Minibinder design against Burkholderiales amidophosphoribosyltransferase

Target sequence: MAMAPGDRCCGRCRRQRPAYDATVTAADYALPVDRLVLQLKFGARLAHARLFGELLAAAWQASSQPSLPQLLCPVPLGPRRLAERGFNQALEIARPLGRALGVPVRARLAQRQQDTPPQSSLDWGQRAANVARAFTLDSEAALYGRHVGLVDDVMSSGATLQALALACKQAGAARVSNLVFARTPPETHQY

Starting binder: SKEELIELLREAVRDEVEDPGLADRLERSIATLFEGGFSPLEIFRIISEAIAEAIREQRRRRRR

Computed backbone of the complex, before any changes:
Amino acid sequence: MAMAPGDRCCGRCRRQRPAYDATVTAADYALPVDRLVLQLKFGARLAHARLFGELLAAAWQASSQPSLPQLLCPVPLGPRRLAERGFNQALEIARPLGRALGVPVRARLAQRQQDTPPQSSLDWGQRAANVARAFTLDSEAALYGRHVGLVDDVMSSGATLQALALACKQAGAARVSNLVFARTPPETHQY
Amino acid sequence: SKEELIELLREAVRDEVEDPGLADRLERSIATLFEGGFSPLEIFRIISEAIAEAIREQRRRRRR
Repeated sequence: MAMAPGDRCCGRCRRQRPAYDATVTAADYALPVDRLVLQLKFGARLAHARLFGELLAAAWQASSQPSLPQLLCPVPLGPRRLAERGFNQALEIARPLGRALGVPVRARLAQRQQDTPPQSSLDWGQRAANVARAFTLDSEAALYGRHVGLVDDVMSSGATLQALALACKQAGAARVSNLVFARTPPETHQY
Repeated sequence: SKEELIELLREAVRDEVEDPGLADRLERSIATLFEGGFSPLEIFRIISEAIAEAIREQRRRRRR
């Protein structure tokens, strides 16, 4: 008989498949890249954001992804962090990324209603449901059948991107890809 | 873009590496890699790993 559906997945991903379909990155979030990301966040270095977007576009073009996103959605900051920082670094990366790929940026497609901290004592299902309720999509988003690209500067656990990808899929998106400048390298006792 | 990549990577080393000539050597390496036909992404990755190795070596010396 055919093998069980889970035989091709590693044990870490058998319990829940991510809502996003692919992740493309330009770099690992480690020295020296972590310094460059911090300089963007706290130094307002717009030249960094332009180059990050261009490098990420090149990483996408070098990937074997089956299709280009039809729109880019920057991961929104919560209102407290936006007020403190004065800009959304994901949006600042998304603009040059979109120019390089020829893909429109939907700056206000998603909003985060508040900066809710993760509750580490919750199980994965409860944590995912709580994070998914933290995002709202523009009521006129028109995502049905679309390939949406989610843009962020750094990905660690992927919980934020998972929640936003789930919201996009629930609104009818056919495919969701993460375009993230840097991701935390895997650790030996983690997936 | 070449000049932007050089400045980005020089800023990455400014406060992290004690070697006084490293930034200048990295600038020459970036120029050579461009002349060799490497893409900006390839150069960014190559030079970032070289910086990471320099920092790891510096940290090993400090632990003696």

All structures and binding effects described here were predicted by computation, not measured.

Candidate 1. Checked in silico, Pro40Ile looked like a downgrade. The binder's Pro40, in helix 3, had only grazed target Leu55, whereas isoleucine rested against both Glu54 and Leu55. However, binder Leu41 lost target Leu55 and binder Ala12 lost target Leu36, so the added bulk may have displaced useful packing.

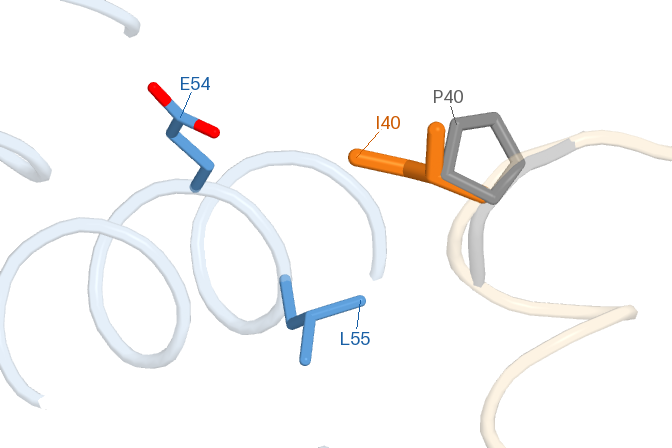
Pro40Ile near target Glu54 and Leu55, with the old side chain in gray, the new one in orange and target residues in blue. Throughout, dashed lines are the polar contacts of just the one model drawn; a bond that most other predictions lack is treated as absent in the text.

Candidate 2. When Glu16Gly + Arg45Pro was modeled, the complex was greatly destabilized. In the template, binder Glu16 in helix 1 formed a salt bridge with target Arg35, and binder Arg45 in helix 3 hydrogen-bonded to the backbone of target Thr25 and Ala26. The candidate had no reliable placement. Glycine and proline both tend to weaken helices, so either could have been responsible.

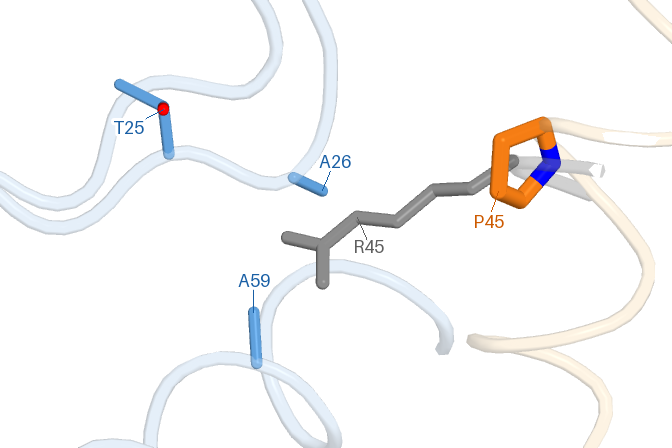
Arg45Pro with target Thr25, Ala26 and Ala59.

Candidate 3. Carrying Glu16Lys + Ile55Leu, the binder was predicted to attach far less firmly. Lysine put a positive charge where glutamate had paired with target Arg35, and leucine reshaped a helix 3 side chain that had touched target Leu31. No convincing complex emerged. Charge repulsion was plausible, but the two changes were not separated.

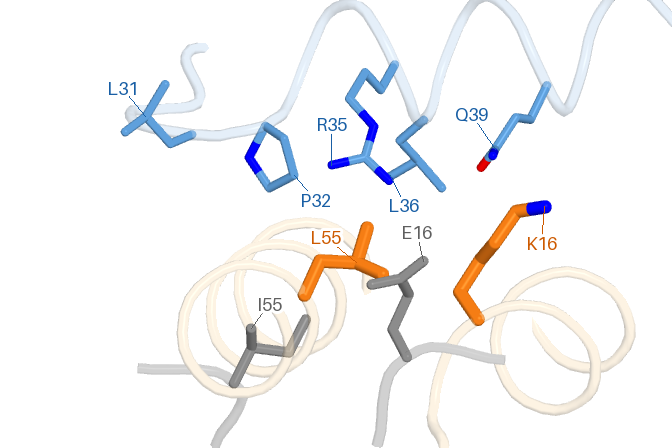
Glu16Lys + Ile55Leu with target Leu31, Pro32, Arg35, Leu36 and Gln39.

Candidate 4. An in silico check of Glu16Tyr suggested a large downgrade. The binder could not be placed with confidence, leaving no new contacts to inspect. Tyrosine gave up the salt bridge to target Arg35, and its large, rigid ring may have fitted poorly in that space.

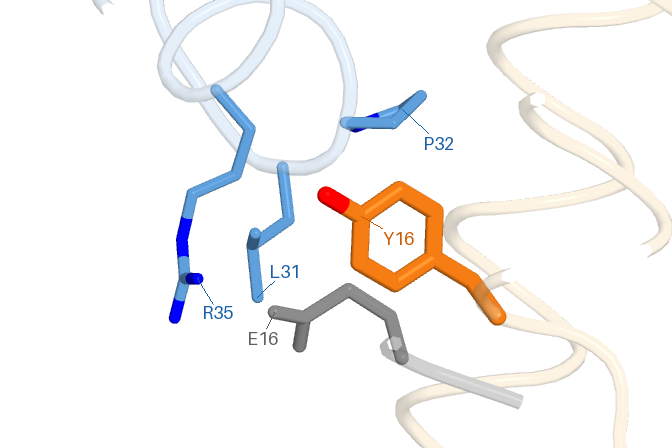
Glu16Tyr with target Leu31, Pro32 and Arg35.

Candidate 5. Modeling Leu5Phe + Ile55Trp gave a less stable complex. Binder Phe5, in helix 1, kept the leucine's contact with target Leu51 and added Leu55, while binder Trp55 reached target Arg35 as well as Leu31. Meanwhile, binder Leu8 traded target Leu36 and His48 for Ala47, and binder Ala12 lost target Leu36. One or both rings may have gained contacts at the expense of helix 1's fit.

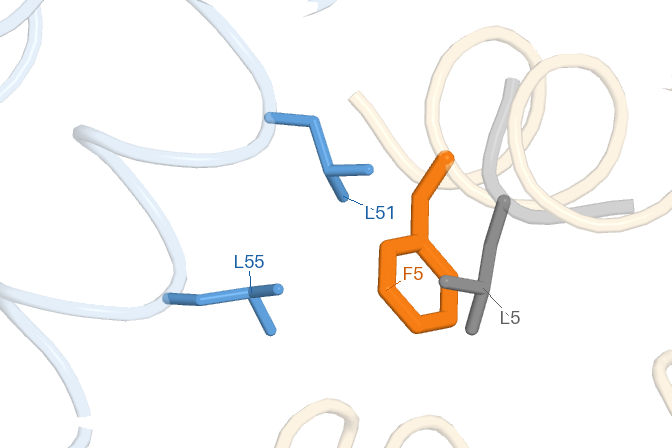
Leu5Phe with target Leu51 and Leu55.

Candidate 6. With Pro40Ser + Leu41Phe, the binder was expected to hold much less firmly. Binder Pro40 had made little contact, but Leu41 had nestled among target Ala26, Leu55, Ala58 and Ala59. The candidate found no dependable binding arrangement. Phenylalanine may have overfilled that nonpolar patch, although serine could also have altered the start of helix 3.

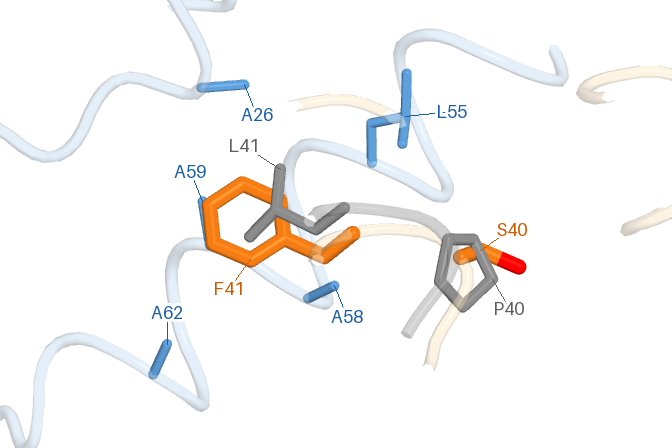
Pro40Ser + Leu41Phe with target Ala26, Leu55, Ala58, Ala59 and Ala62.

Candidate 7. Checked in silico, Glu16Val looked like an upgrade. Binder position 16 exchanged its salt bridge with target Arg35 for nonpolar contact with Leu36. Along helix 1, binder Leu5 gained target Glu54, Leu9 gained target Leu51, and Leu8 moved from target Leu36 and His48 to Arg50. Binder Glu4 also no longer lay near the like-charged target Glu54. The salt bridge was evidently dispensable when a compact hydrophobic group took its place. This candidate became the template.

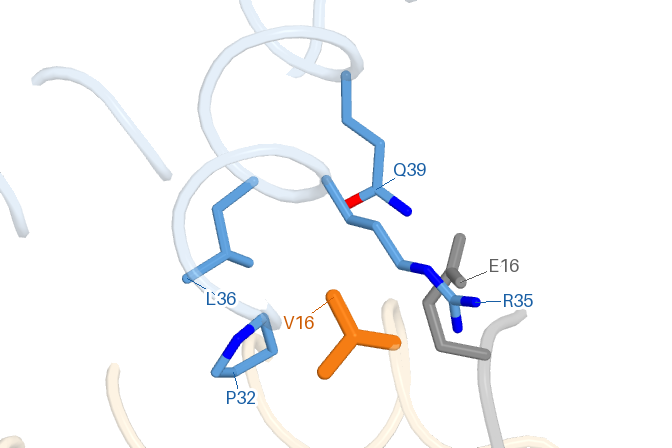
Glu16Val with target Pro32, Arg35, Leu36 and Gln39, the old binder overlaid on the new pose.

Candidate 8. When Leu9Phe + Phe44Tyr was modeled, the complex was severely destabilized. Binder Leu9 had leaned on target Leu51, and binder Phe44, in helix 3, had sat among target Val33, Leu36, Leu55 and Phe181. No trustworthy arrangement was found. A hydroxyl would be costly to bury in that oily pocket, but crowding by Phe9 could also have explained the result.

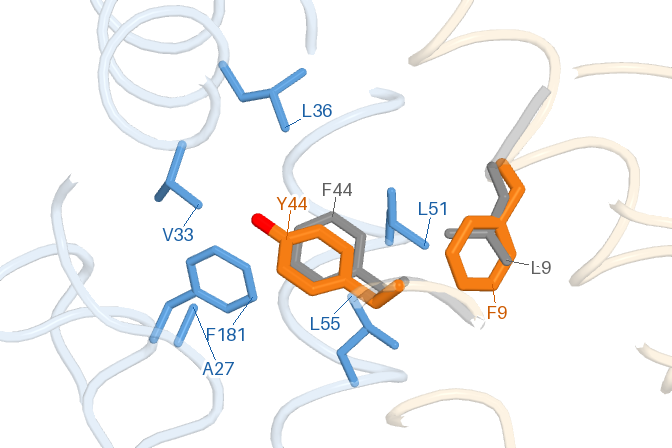
Leu9Phe + Phe44Tyr with target Ala27, Val33, Leu36, Leu51, Leu55 and Phe181.

Candidate 9. Carrying Leu8Met + Pro40Ile, the binder was predicted to attach about as firmly as the template. Binder Met8 retained the leucine's partners, target Arg50 and Leu51, and Ile40 made fuller contact with target Leu55. Binder Leu41 gained target Ala26 but lost Leu55, and binder Leu5 lost target Leu51. Contacts seemed to be redistributed without net benefit, and the template was kept.

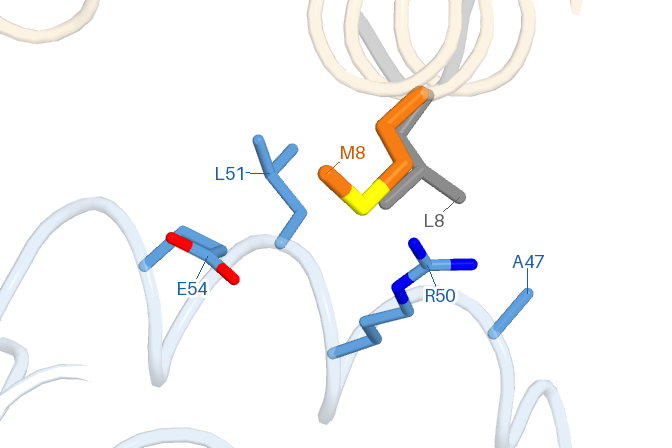
Leu8Met with target Ala47, Arg50, Leu51 and Glu54.

Candidate 10. In silico, Glu4Lys + Val16Leu appeared to be an upgrade. Binder position 4, in helix 1, lost its salt bridge to target Arg50, and lysine found no lasting partner. Binder Leu16 spanned target Pro32, Arg35 and Leu36, where valine had reached only Leu36. Binder Leu41 gained target Ala26 and Ile55 gained target Arg35, while Leu5 and Ala12 lost contacts. Leucine's longer reach offered an explanation, though this pair alone could not assign credit. Both changes entered the template.

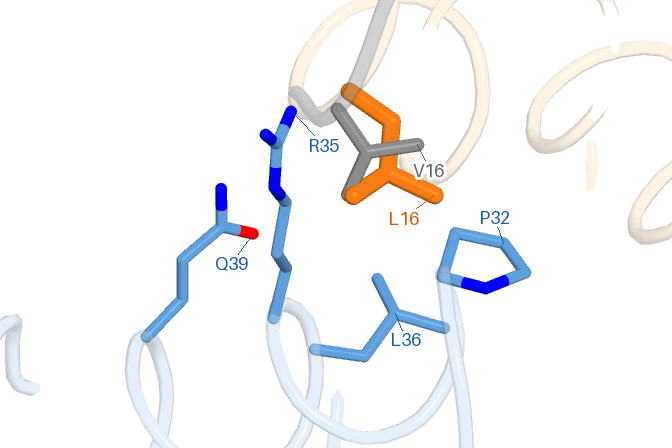
Val16Leu with target Pro32, Arg35, Leu36 and Gln39.

Candidate 11. The modeled complex was strongly destabilized by Leu8Met + Ala52Arg. Binder Met8 kept target Leu51 but exchanged Arg50 for Leu36 and His48. In helix 3, binder Arg52 only brushed target Leu31, against which alanine had fitted. Binder Asp15 lost target His48 and Ile55 lost target Arg35. New hydrogen bonds from binder Arg45 to the backbone of target Thr25 and Ala26 apparently did not compensate.

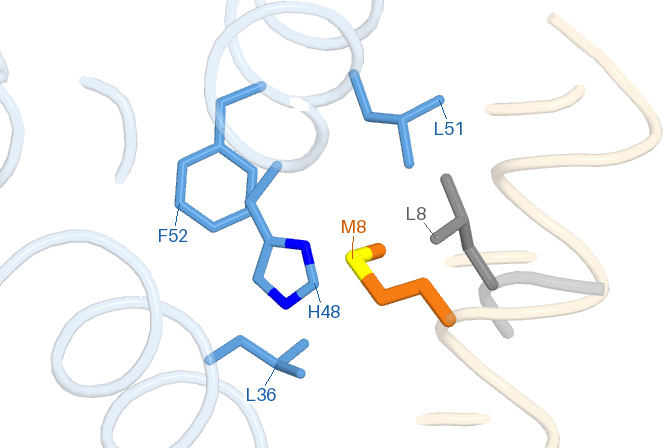
Leu8Met with target Leu36, His48, Leu51 and Phe52, the old binder overlaid on the new pose.

Candidate 12. With Lys4Ala, the binder was expected to attach far less firmly. Unlike lysine, alanine settled against target Leu51, and binder Glu11 gained a salt bridge to target Arg45. However, binder Leu8 lost target Arg50, Leu9 lost target Leu51, and Asp15 lost a backbone hydrogen bond with target Gln39. The small side chain may have let helix 1 sit less favorably, though the contacts did not fully explain so large a drop.

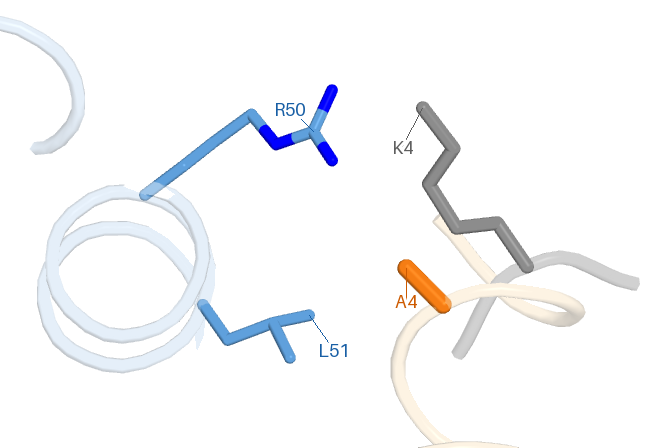
Lys4Ala with target Arg50 and Leu51, the old binder overlaid on the new pose.

Candidate 13. Checked in silico, Ala52Arg alone looked like a downgrade. Arginine still touched target Leu31, but binder Leu41 lost target Ala26 and Ile55 lost target Arg35. A long, charged side chain probably suited this nonpolar spot less well than alanine. The drop was smaller than in candidate 11, suggesting that Leu8Met had added a cost there.

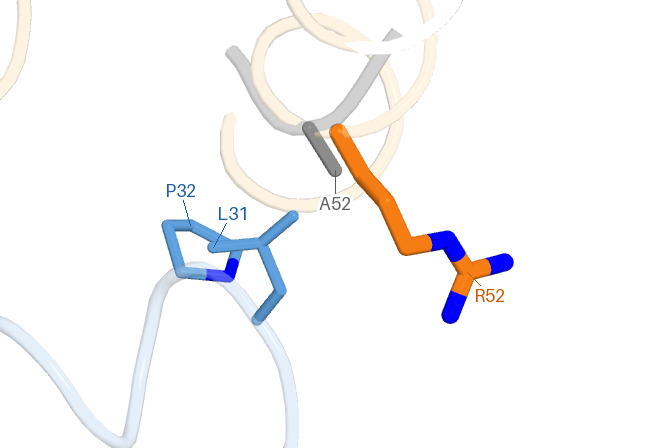
Ala52Arg with target Leu31 and Pro32.

Candidate 14. When Leu16Val was modeled, the complex was destabilized. Valine kept target Leu36 but fell short of Pro32 and Arg35. Binder Leu5 regained target Glu54 and Ala12 regained target Leu36, without making up the difference. Because Lys4 stayed in place, this reversal isolated a predicted benefit of leucine at binder position 16.

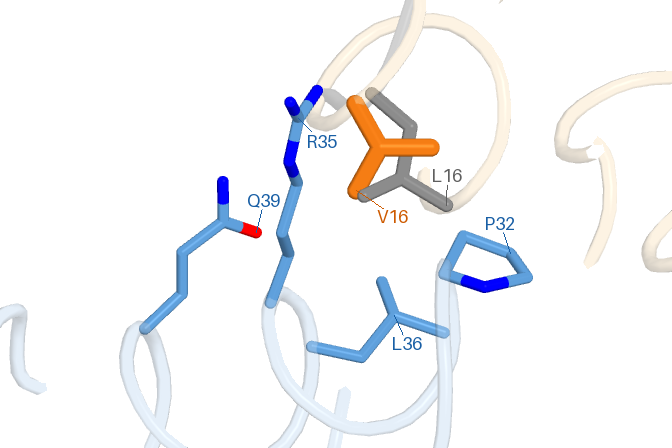
Leu16Val with target Pro32, Arg35, Leu36 and Gln39.

Candidate 15. Carrying Ala12Leu, the binder was predicted to hold much less firmly. Binder Ala12, in helix 1, had lightly touched target Leu36, His48 and Leu51. Leucine pressed against target Pro32 and Leu36, and the binder shifted. Its Leu8 left target Arg50 for Leu36 and His48, Leu9 lost target Leu51, and Asp15 lost the hydrogen bond with target Gln39. The larger side chain seemed to act as a wedge.

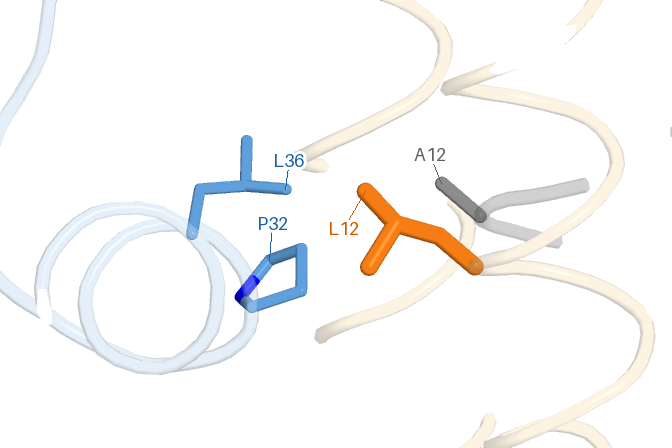
Ala12Leu with target Pro32 and Leu36, the old binder overlaid on the new pose.

Candidate 16. An in silico check of Leu16Met pointed to a downgrade. Methionine kept target Pro32 and Leu36, but a backbone hydrogen bond replaced the packing against Arg35. Despite some gains elsewhere, binder Ala52 lost target Leu31 and Ile55 lost target Arg35. The flexible, unbranched chain may have filled the site less snugly than leucine.

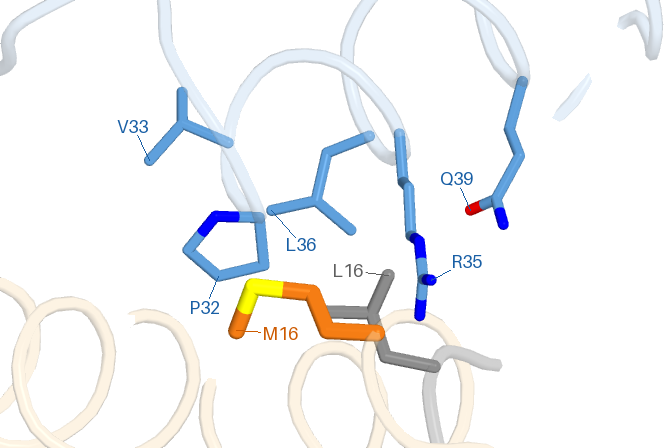
Leu16Met with target Pro32, Val33, Arg35, Leu36 and Gln39.

Candidate 17. Modeling Lys4Ala + Ala12Leu gave a far less stable complex. Binder Ala4 only skimmed target Leu51, while Leu12 again met target Pro32 and Leu36. The binder shifted, and its Leu8, Leu9 and Asp15 lost the same contacts as with either change alone. Shrinking position 4 evidently did not offset enlarging position 12.

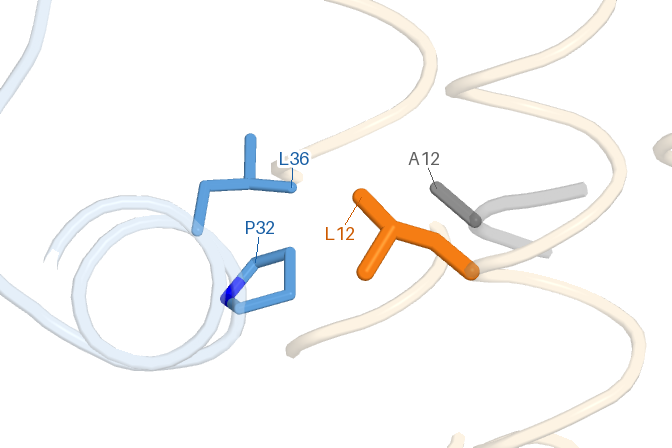
Ala12Leu with target Pro32 and Leu36, the old binder overlaid on the new pose.

The best design was candidate 10, which differed from the start by Glu4Lys + Glu16Leu. It was predicted to bind far better than the starting binder, with a confidently modeled interface.

Final binder: SKEKLIELLREAVRDLVEDPGLADRLERSIATLFEGGFSPLEIFRIISEAIAEAIREQRRRRRR

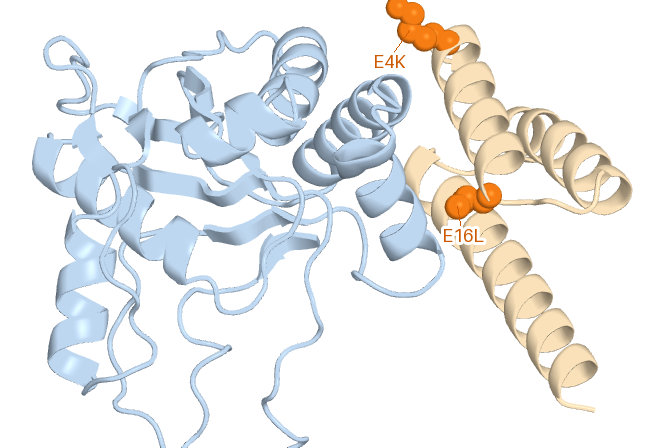
The whole final complex, with the target in pale blue, the binder in pale orange and side chains that differ from the start as orange spheres.

The predictions favored a closely fitted, largely hydrophobic face on binder helices 1 and 3. The clearest preference was at binder position 16, where leucine covered target Pro32, Arg35 and Leu36. Valine and methionine did less well, and tyrosine fared much worse than the original glutamate.

In helix 1, the favored design set Leu8 and Leu9 against target Leu51, while Asp15 supplied a hydrogen bond with target Gln39 and a salt bridge with target Arg45. Binder position 12 favored a small side chain, and position 4 favored lysine over alanine despite having no steady contact.

In helix 3, binder Leu41 covered target Ala26, Leu55, Ala58 and Ala59, and Phe44 filled the pocket formed by target Val33, Leu36, Leu55 and Phe181. Both were altered only in paired changes, so their individual requirements remained uncertain. Binder Ser48 and Ile51 met target Pro32, while Ala52 and Ile55 met target Leu31.

The predictions argued against bulk at binder position 12, arginine at 52 and isoleucine alone at 40. Every candidate that introduced an aromatic side chain also fell behind its template. A new contact was a poor guide to predicted binding when neighboring residues lost their own.